# Tuning a nanobody against a Pseudomonas viridiflava glycosyltransferase

The target is a family 2 glycosyltransferase from Pseudomonas viridiflava, and the sequence used here may be just one domain of it. The site spans two helices, a loop and the start of a strand, mixing hydrophobic side chains with polar and charged ones.

Target sequence: RIEYLHPERPLVSIIITTHDQLAALERCVDSLLSNTSYLNYEVLIVDKASETPEAQAWFAAMGQLGTQKLRIFTLSETGSVATAQNMAAREARGDYLVMLSPHSIIH

The binder is a nanobody (VHH) of 116 residues, which starts as: QVQLVESGGGLVQPGGRLRLSCAASGFTSNLRVMQWYRQSPGTERELVAAISISSGLTDYGDSVKGRFTISRDNAKTTVYLEMNSLKPEDTATYYCSAYDGLKRYWGRGTQVTVSS

Predicted starting complex, target first:
């Protein structure tokens, strides 16, 4: 038996929902991508109909990336956090889900 | 506005390498994504590589995956394209592009020619 010599690396889906809050979102995402030692993850960001031009531009620009590491979902109207989280959970590919606030900083 | 200046193009033999640079200047604070495109005469411009300015996430065209690497210098708003294992089909004018979510900017291009 050699299972403990080949540890499992399950995929983790990190779900972030936001409405506007671009400065917080950018810091959160940058900290996550820079500082997370566990590498087998994807990030799903649900835009709950952000209204500021800066947030809208950010989501449009990030949608131009084809990477599966960071996936953007834009809702047409602001809904509950739970509704956005449930939608993202249905799209998640991970074995585990992590719900992360856009105000979180990963150290 | 935003100005993009490419450099580093040239003539190289198959299997060779080149490093392209693109320096962005002007009102660059809103730029979100920078990209390399290429175009040969008689063809449409195609995406070669992209990088997110804030997060560093990258994407590549299928024909260059594993051979090309895009990177950036955060302090200077310069992006690079490291091109390895170059093939004759990589011959093209390479254009730097920047996108702020609303408007796309283009450089004038730099020529890369891969020929024996």
């Amino acid at each position: 038996r050699i299972e403990y010599l080949h540890p499992e690396r399950p995929l983790v889906s990190i779900i972030i929902t936001t409405h506007d809050q671009l400065a917080a979102l950018e810091r959160c995402v940058d900290s996550l991508l820079s500082n997370t030692s566990y590498l087998n993850y994807e990030v799903l960001i649900v835009d709950k109909a952000s209204e500021t031009p800066e947030a809208q531009a950010w989501f449009a620009a990030m949608g131009q990336l084809g990477t599966q590491k960071l996936r953007i979902f834009t809702l047409s109207e602001t809904g509950s956090v739970a509704t956005a989280q449930n939608m993202a959970a249905r799209e998640a590919r991970g074995d585990y889900l992590v719900m992360l606030s856009p105000h979180s900083i990963i150290h | 506005q935003v100005q993009l200046v490419e450099s580093g193009g040239g003539l190289v033999q198959p299997g060779g390498r080149l490093r392209l640079s693109c320096a962005a200047s002007g009102f660059t604070s809103n730029l979100r994504v920078m990209q390399w495109y290429r175009q040969s005469p008689g063809t449409e411009r195609e995406l070669v590589a992209a990088i997110s300015i804030s997060s560093g996430l990258t994407d590549y065209g299928d024909s260059v995956k594993g051979r090309f690497t895009i990177s950036r210098d955060n302090a200077k708003t310069t992006v690079y394209l490291e091109m390895n294992s170059l093939k004759p089909e990589d011959t093209a004018t390479y254009y730097c592009s920047a996108y702020d979510g609303l408007k796309r900017y283009w450089g004038r291009g730099t020529q890369v020619t891969v020929s024996s």

Residues are numbered sequentially along each chain, not by an antibody numbering scheme. Nothing here is measured in the laboratory: structures and outcomes alike are computational predictions.

All three binding loops meet the target in the starting model. In CDR1, Arg32 forms a salt bridge with target Glu26 and rests on Trp58 and Ala61, the latter shared with binder Val33. In CDR2, Ser52, Leu57 and Asp59 cover a hydrophobic patch and the adjoining loop. In CDR3, Tyr99 and Arg104 converge on target Gln64. Each trial makes one mutation in the running best and is judged against it.

## The target loop and Gln64

Trial 1 makes D59S in CDR2, which is predicted to be highly damaging. Asp59 lies against target Gly66, whereas the serine variant cannot be placed on the target with confidence. Serine is shorter and uncharged, and it may fail to reach the loop.

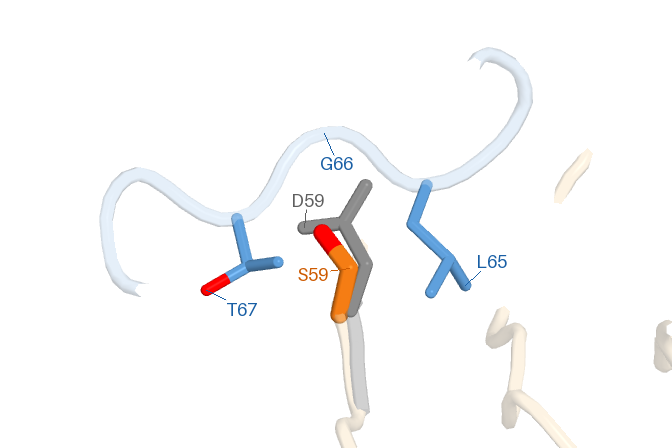
D59S laid onto the earlier pose beside target Leu65, Gly66 and Thr67, with the old side chain gray, the new one orange and target residues blue. Here and below, any dashes link polar atoms that lie close in one sampled model; the text follows the consensus of the predictions, so the two can differ.

Trial 2 introduces R104Q in CDR3, and the variant is far inferior by the score. Arg104 hydrogen-bonds to target Gln64. Glutamine could in principle do the same, yet no reliable complex emerges. Suitable chemical groups do not guarantee suitable geometry.

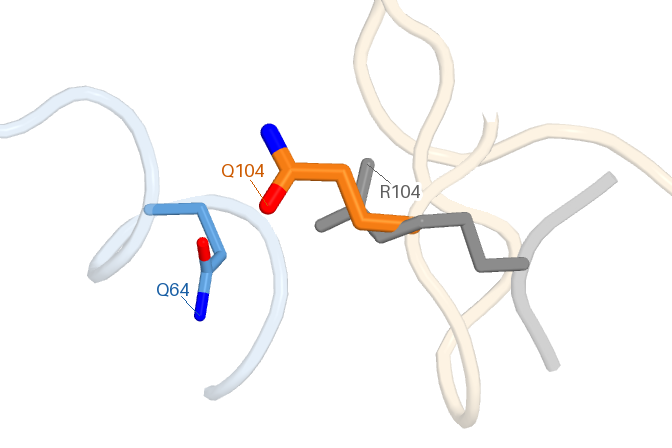
R104Q beside target Gln64.

With Y99Q, also in CDR3, the nanobody of trial 3 is predicted to bind much more weakly. Tyr99 rests against target Ala61 and Gln64, and its replacement leaves the pose uncertain. A broad aromatic ring probably covers this helix surface in a way that a flexible, polar glutamine cannot.

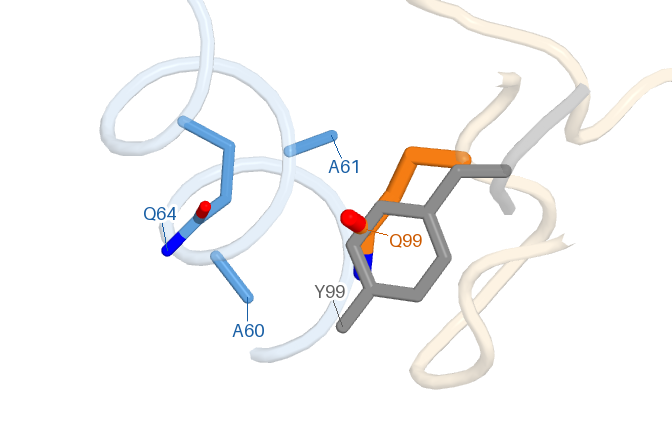
Y99Q with target Ala60, Ala61 and Gln64.

## CDR2 and the hydrophobic patch

Trial 4 tests S55N, a mutation predicted to be strongly advantageous. Ser55 only grazes target Val29, Asp30, Leu33 and Met62, while Asn55 settles against Leu33. The larger side chain appears to close a gap while remaining polar enough for the edge of the patch. S55N is carried forward in the new running best.

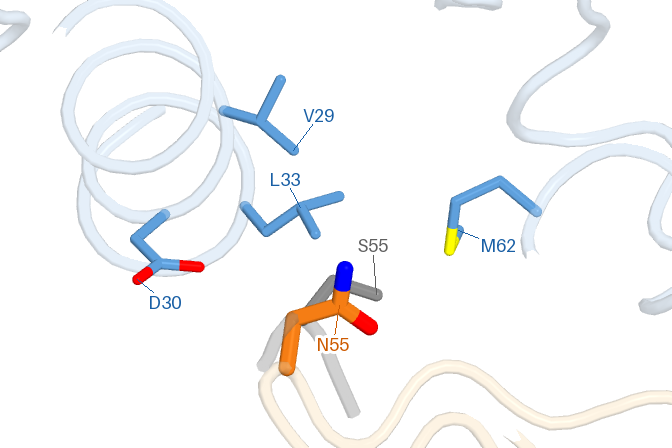
S55N among target Val29, Asp30, Leu33 and Met62.

S52V, in trial 5, is far inferior by the score. In the running best, Ser52 sits against target Leu65, but the valine variant has no dependable pose. Although the neighborhood is hydrophobic, a branched side chain may crowd it, or CDR2 may need the serine hydroxyl to hold its shape.

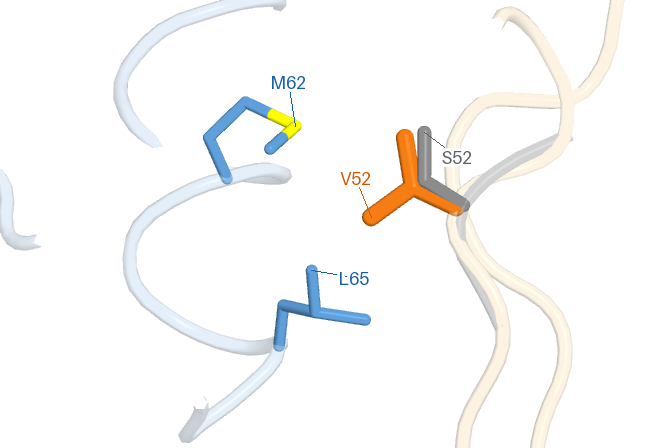
S52V laid onto the earlier pose, near target Met62 and Leu65.

Trial 6 makes L57K, and much weaker binding is predicted. Leu57 nestles among target Leu33, Leu65, Lys69 and Leu70. Lys57 keeps no consistent contact, and the nanobody adopts a different pose. Burying a positive charge among leucines and beside another lysine is likely to be costly.

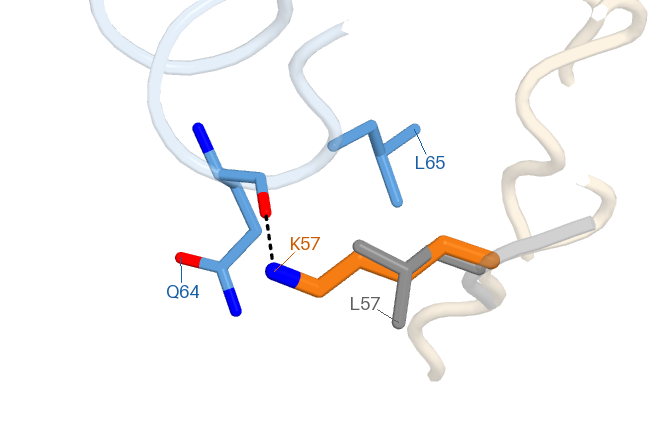
L57K with the old binder laid onto the new pose, showing target Gln64 and Leu65.

At the same position, trial 7 tries L57Y, which is predicted to be severely damaging. The leucine's contacts give way to an uncertain placement of the whole nanobody. Tyrosine offers plenty of nonpolar surface, but it is larger, flat and tipped with a hydroxyl. Together, the two substitutions suggest that this patch prefers a compact aliphatic side chain.

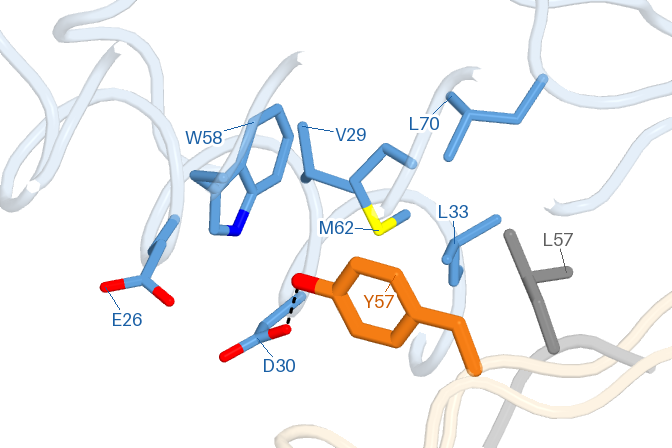
L57Y with target Glu26, Val29, Asp30, Leu33, Trp58, Met62 and Leu70.

## CDR3 along the helix bearing Gln64

In trial 8, R104K is predicted to be tolerated, with essentially no change. The arginine's hydrogen bond to target Gln64 becomes a glancing contact from lysine. That bond therefore seems dispensable, at least when a long, positively charged side chain remains. The running best keeps Arg104.

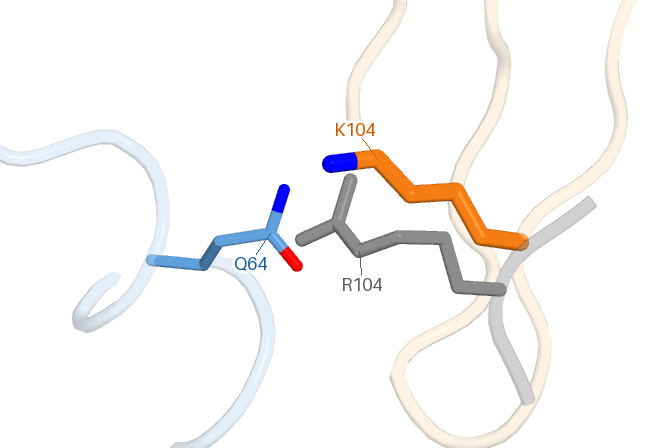
R104K beside target Gln64.

Trial 9 brings D100N, and the design is far inferior by the score. Asp100 only brushes target Ala57, while Asn100 has no stable target contact and the pose changes. So faint a contact does not explain the loss. The negative charge may instead help to organize CDR3.

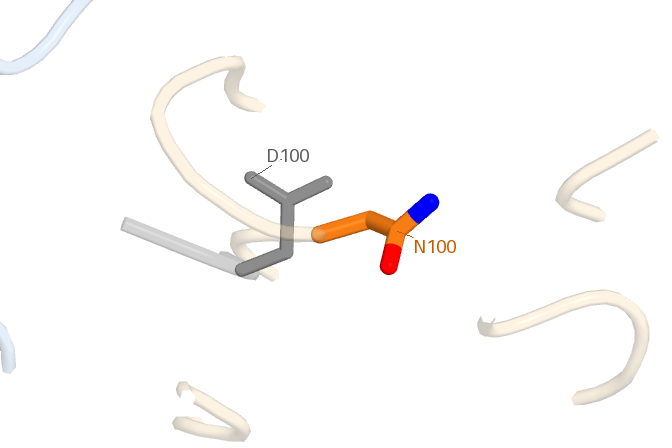
D100N with the old binder laid onto the new pose and no target residue close enough to be drawn.

The G101I variant of trial 10 is predicted to bind far more weakly. Gly101 skims target Ala57, Ala60 and Ala61, and with isoleucine there is no trustworthy pose. A bulky side chain may not fit so close to the helix, or the loop may need a backbone conformation that favors glycine.

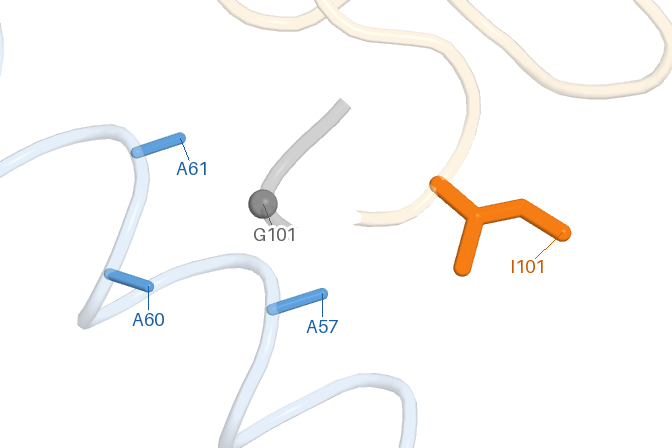
G101I laid onto the earlier pose, facing target Ala57, Ala60 and Ala61.

Trial 11 makes R104Y, which is predicted to be very damaging. The hydrogen-bonded arrangement with target Gln64 gives way to a complex that cannot be modelled confidently. A rigid aromatic ring may fit poorly where arginine and lysine can bend.

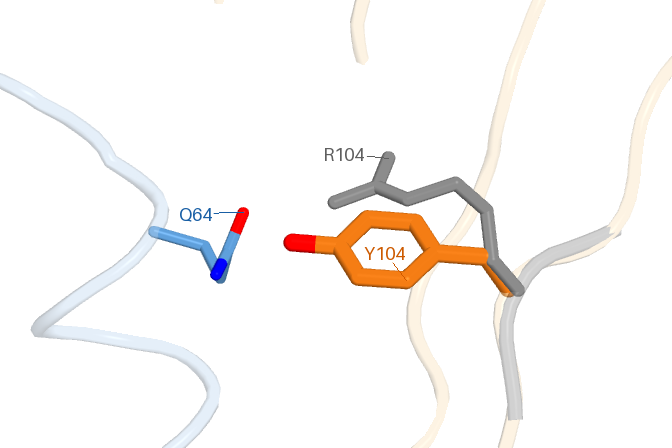
R104Y laid onto the earlier pose, beside target Gln64.

Trial 12 makes R104N, and the variant is superior by the score. Asn104 preserves the hydrogen bond to target Gln64, and binder Gln35 gains one to the same residue, although binder Leu57 loses its packing against target Leu65. The short amide may let two partners gather around Gln64. Glutamine, just one methylene longer, fares badly in trial 2, so exact reach may matter, though that trial also lacks S55N. R104N joins S55N in the running best.

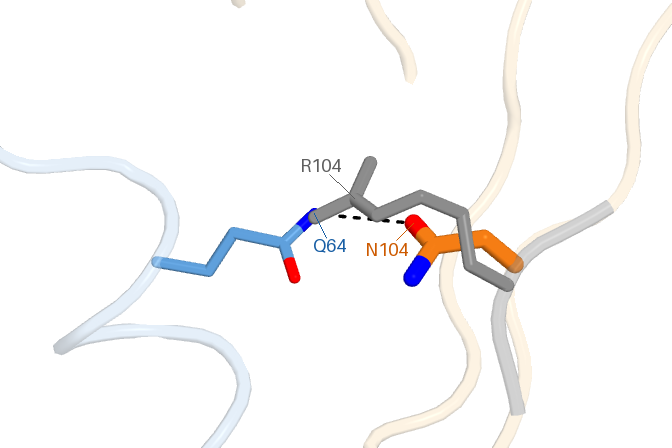
R104N beside target Gln64.

## CDR1 and CDR2 near Trp58

S54H, the CDR2 mutation of trial 13, is predicted to weaken binding greatly. Ser54 makes only marginal contact with target Glu26, Asp30 and Trp58, and the histidine variant finds no convincing pose. There may be too little room for a ring here, since a light contact does not always mean spare space.

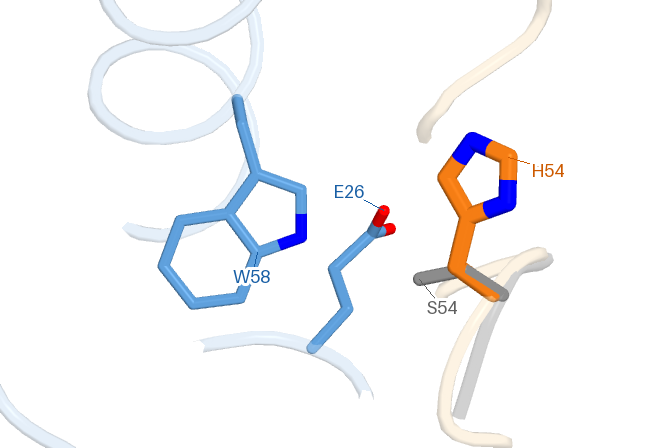
S54H laid onto the earlier pose, near target Glu26 and Trp58.

Trial 14 turns to CDR1 with R32N, which is far inferior by the score. In the running best, Arg32 lies along target Ala57, Trp58 and Ala61, whereas with asparagine the placement becomes unreliable. Arginine's long chain and flat guanidinium group probably supply packing that a short amide cannot. Its charge may also suit the target's nearby glutamates.

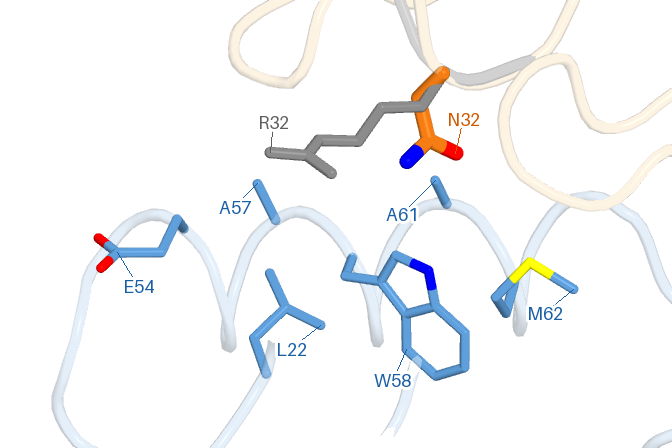
R32N laid onto the earlier pose, with target Leu22, Glu54, Ala57, Trp58, Ala61 and Met62.

## The margins of the CDR2 contact

With A50G, the nanobody of trial 15 is predicted to bind more tightly. Alanine and glycine both make only slight contact with target Leu65, so the contacts do not account for the gain. Removing the methyl group might let neighboring residues settle more comfortably. A50G is carried forward with S55N and R104N.

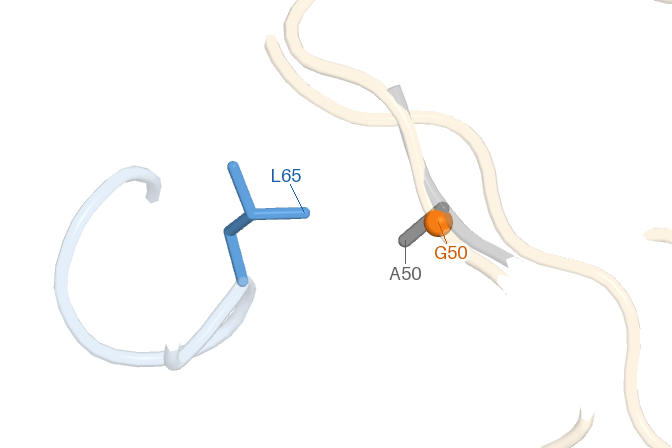
A50G near target Leu65.

Trial 16 tests S54A, which comes out about level by the score. The faint contact between Ser54 and target Glu26 disappears, while binder Gln35 gains a hydrogen bond to the backbone of target Gln64. Set beside the histidine result, this suggests that small size matters more than the hydroxyl at position 54. The mutation is not kept.

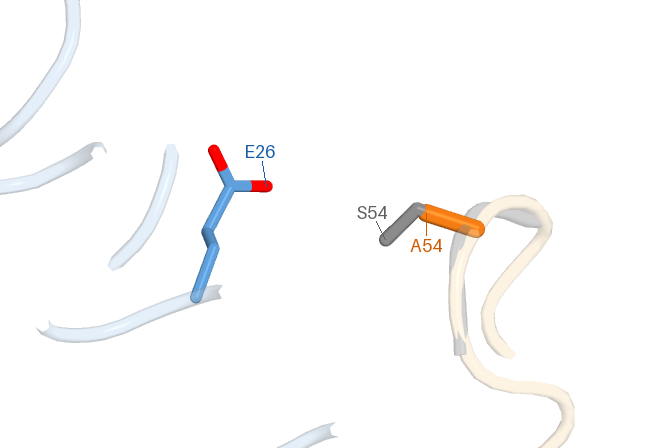
S54A near target Glu26.

In trial 17, D59N is predicted to be tolerated, with no clear gain or loss. Asp59 now rests against target Thr67. Asn59 lies against target Leu65, Gly66 and Thr67 and hydrogen-bonds to the backbone of the first two, so a richer set of contacts need not improve the prediction. Given the serine result, the size and shape of this side chain may matter more than its charge. The running best retains Asp59.

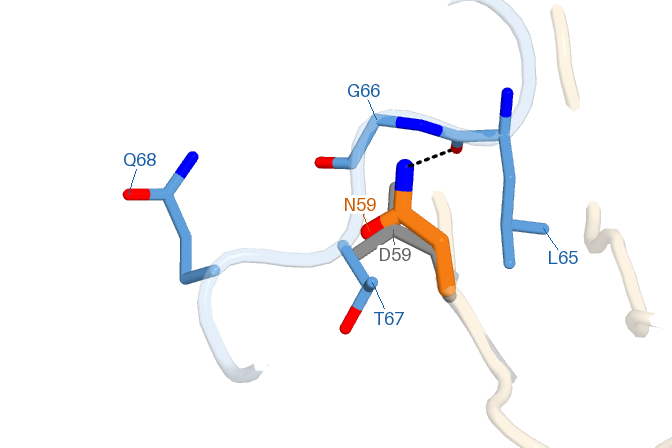
D59N with target Leu65, Gly66, Thr67 and Gln68.

## The whole interface

The overall best design comes from trial 15 and carries A50G, S55N and R104N. It is far superior to the starting nanobody by the score, and its interface is predicted with confidence.

Its sequence is: QVQLVESGGGLVQPGGRLRLSCAASGFTSNLRVMQWYRQSPGTERELVAGISISNGLTDYGDSVKGRFTISRDNAKTTVYLEMNSLKPEDTATYYCSAYDGLKNYWGRGTQVTVSS

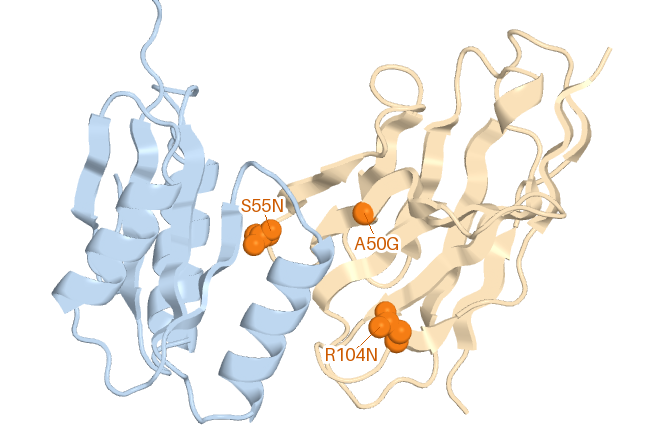
The whole final complex, with the target pale blue, the binder pale orange and the side chains that differ from the start as orange spheres.

Along the target helix bearing Gln64, the predictions favor broad packing surfaces combined with well-placed amides. Binder Arg32 covers target Ala57, Trp58 and Ala61 and, in the final model, forms a salt bridge with Glu54. Binder Val33 meets target Ala61 and Leu65, and the ring of binder Tyr99 covers target Ala60, Ala61 and Gln64. Binder Gln35 and Asn104 both hydrogen-bond to that glutamine. Of the residues tried at binder position 104, asparagine is preferred, arginine and lysine are acceptable, and glutamine and tyrosine are disfavored.

At the hydrophobic patch and loop, the predictions favor leucine at binder position 57, against target Leu33, Thr67, Lys69 and Leu70, with binder Asn55 also reaching Leu33. Binder Thr58 makes a backbone hydrogen bond to target Thr67, and either aspartate or asparagine suits position 59 beside it.

Elsewhere on the binder, they favor small residues: glycine at 50 and 101, serine at 52 against target Met62, and serine or alanine at 54. They argue against adding bulk at those positions, putting lysine or tyrosine at 57, trading Arg32, Asp59 or Tyr99 for smaller polar residues, and neutralizing Asp100.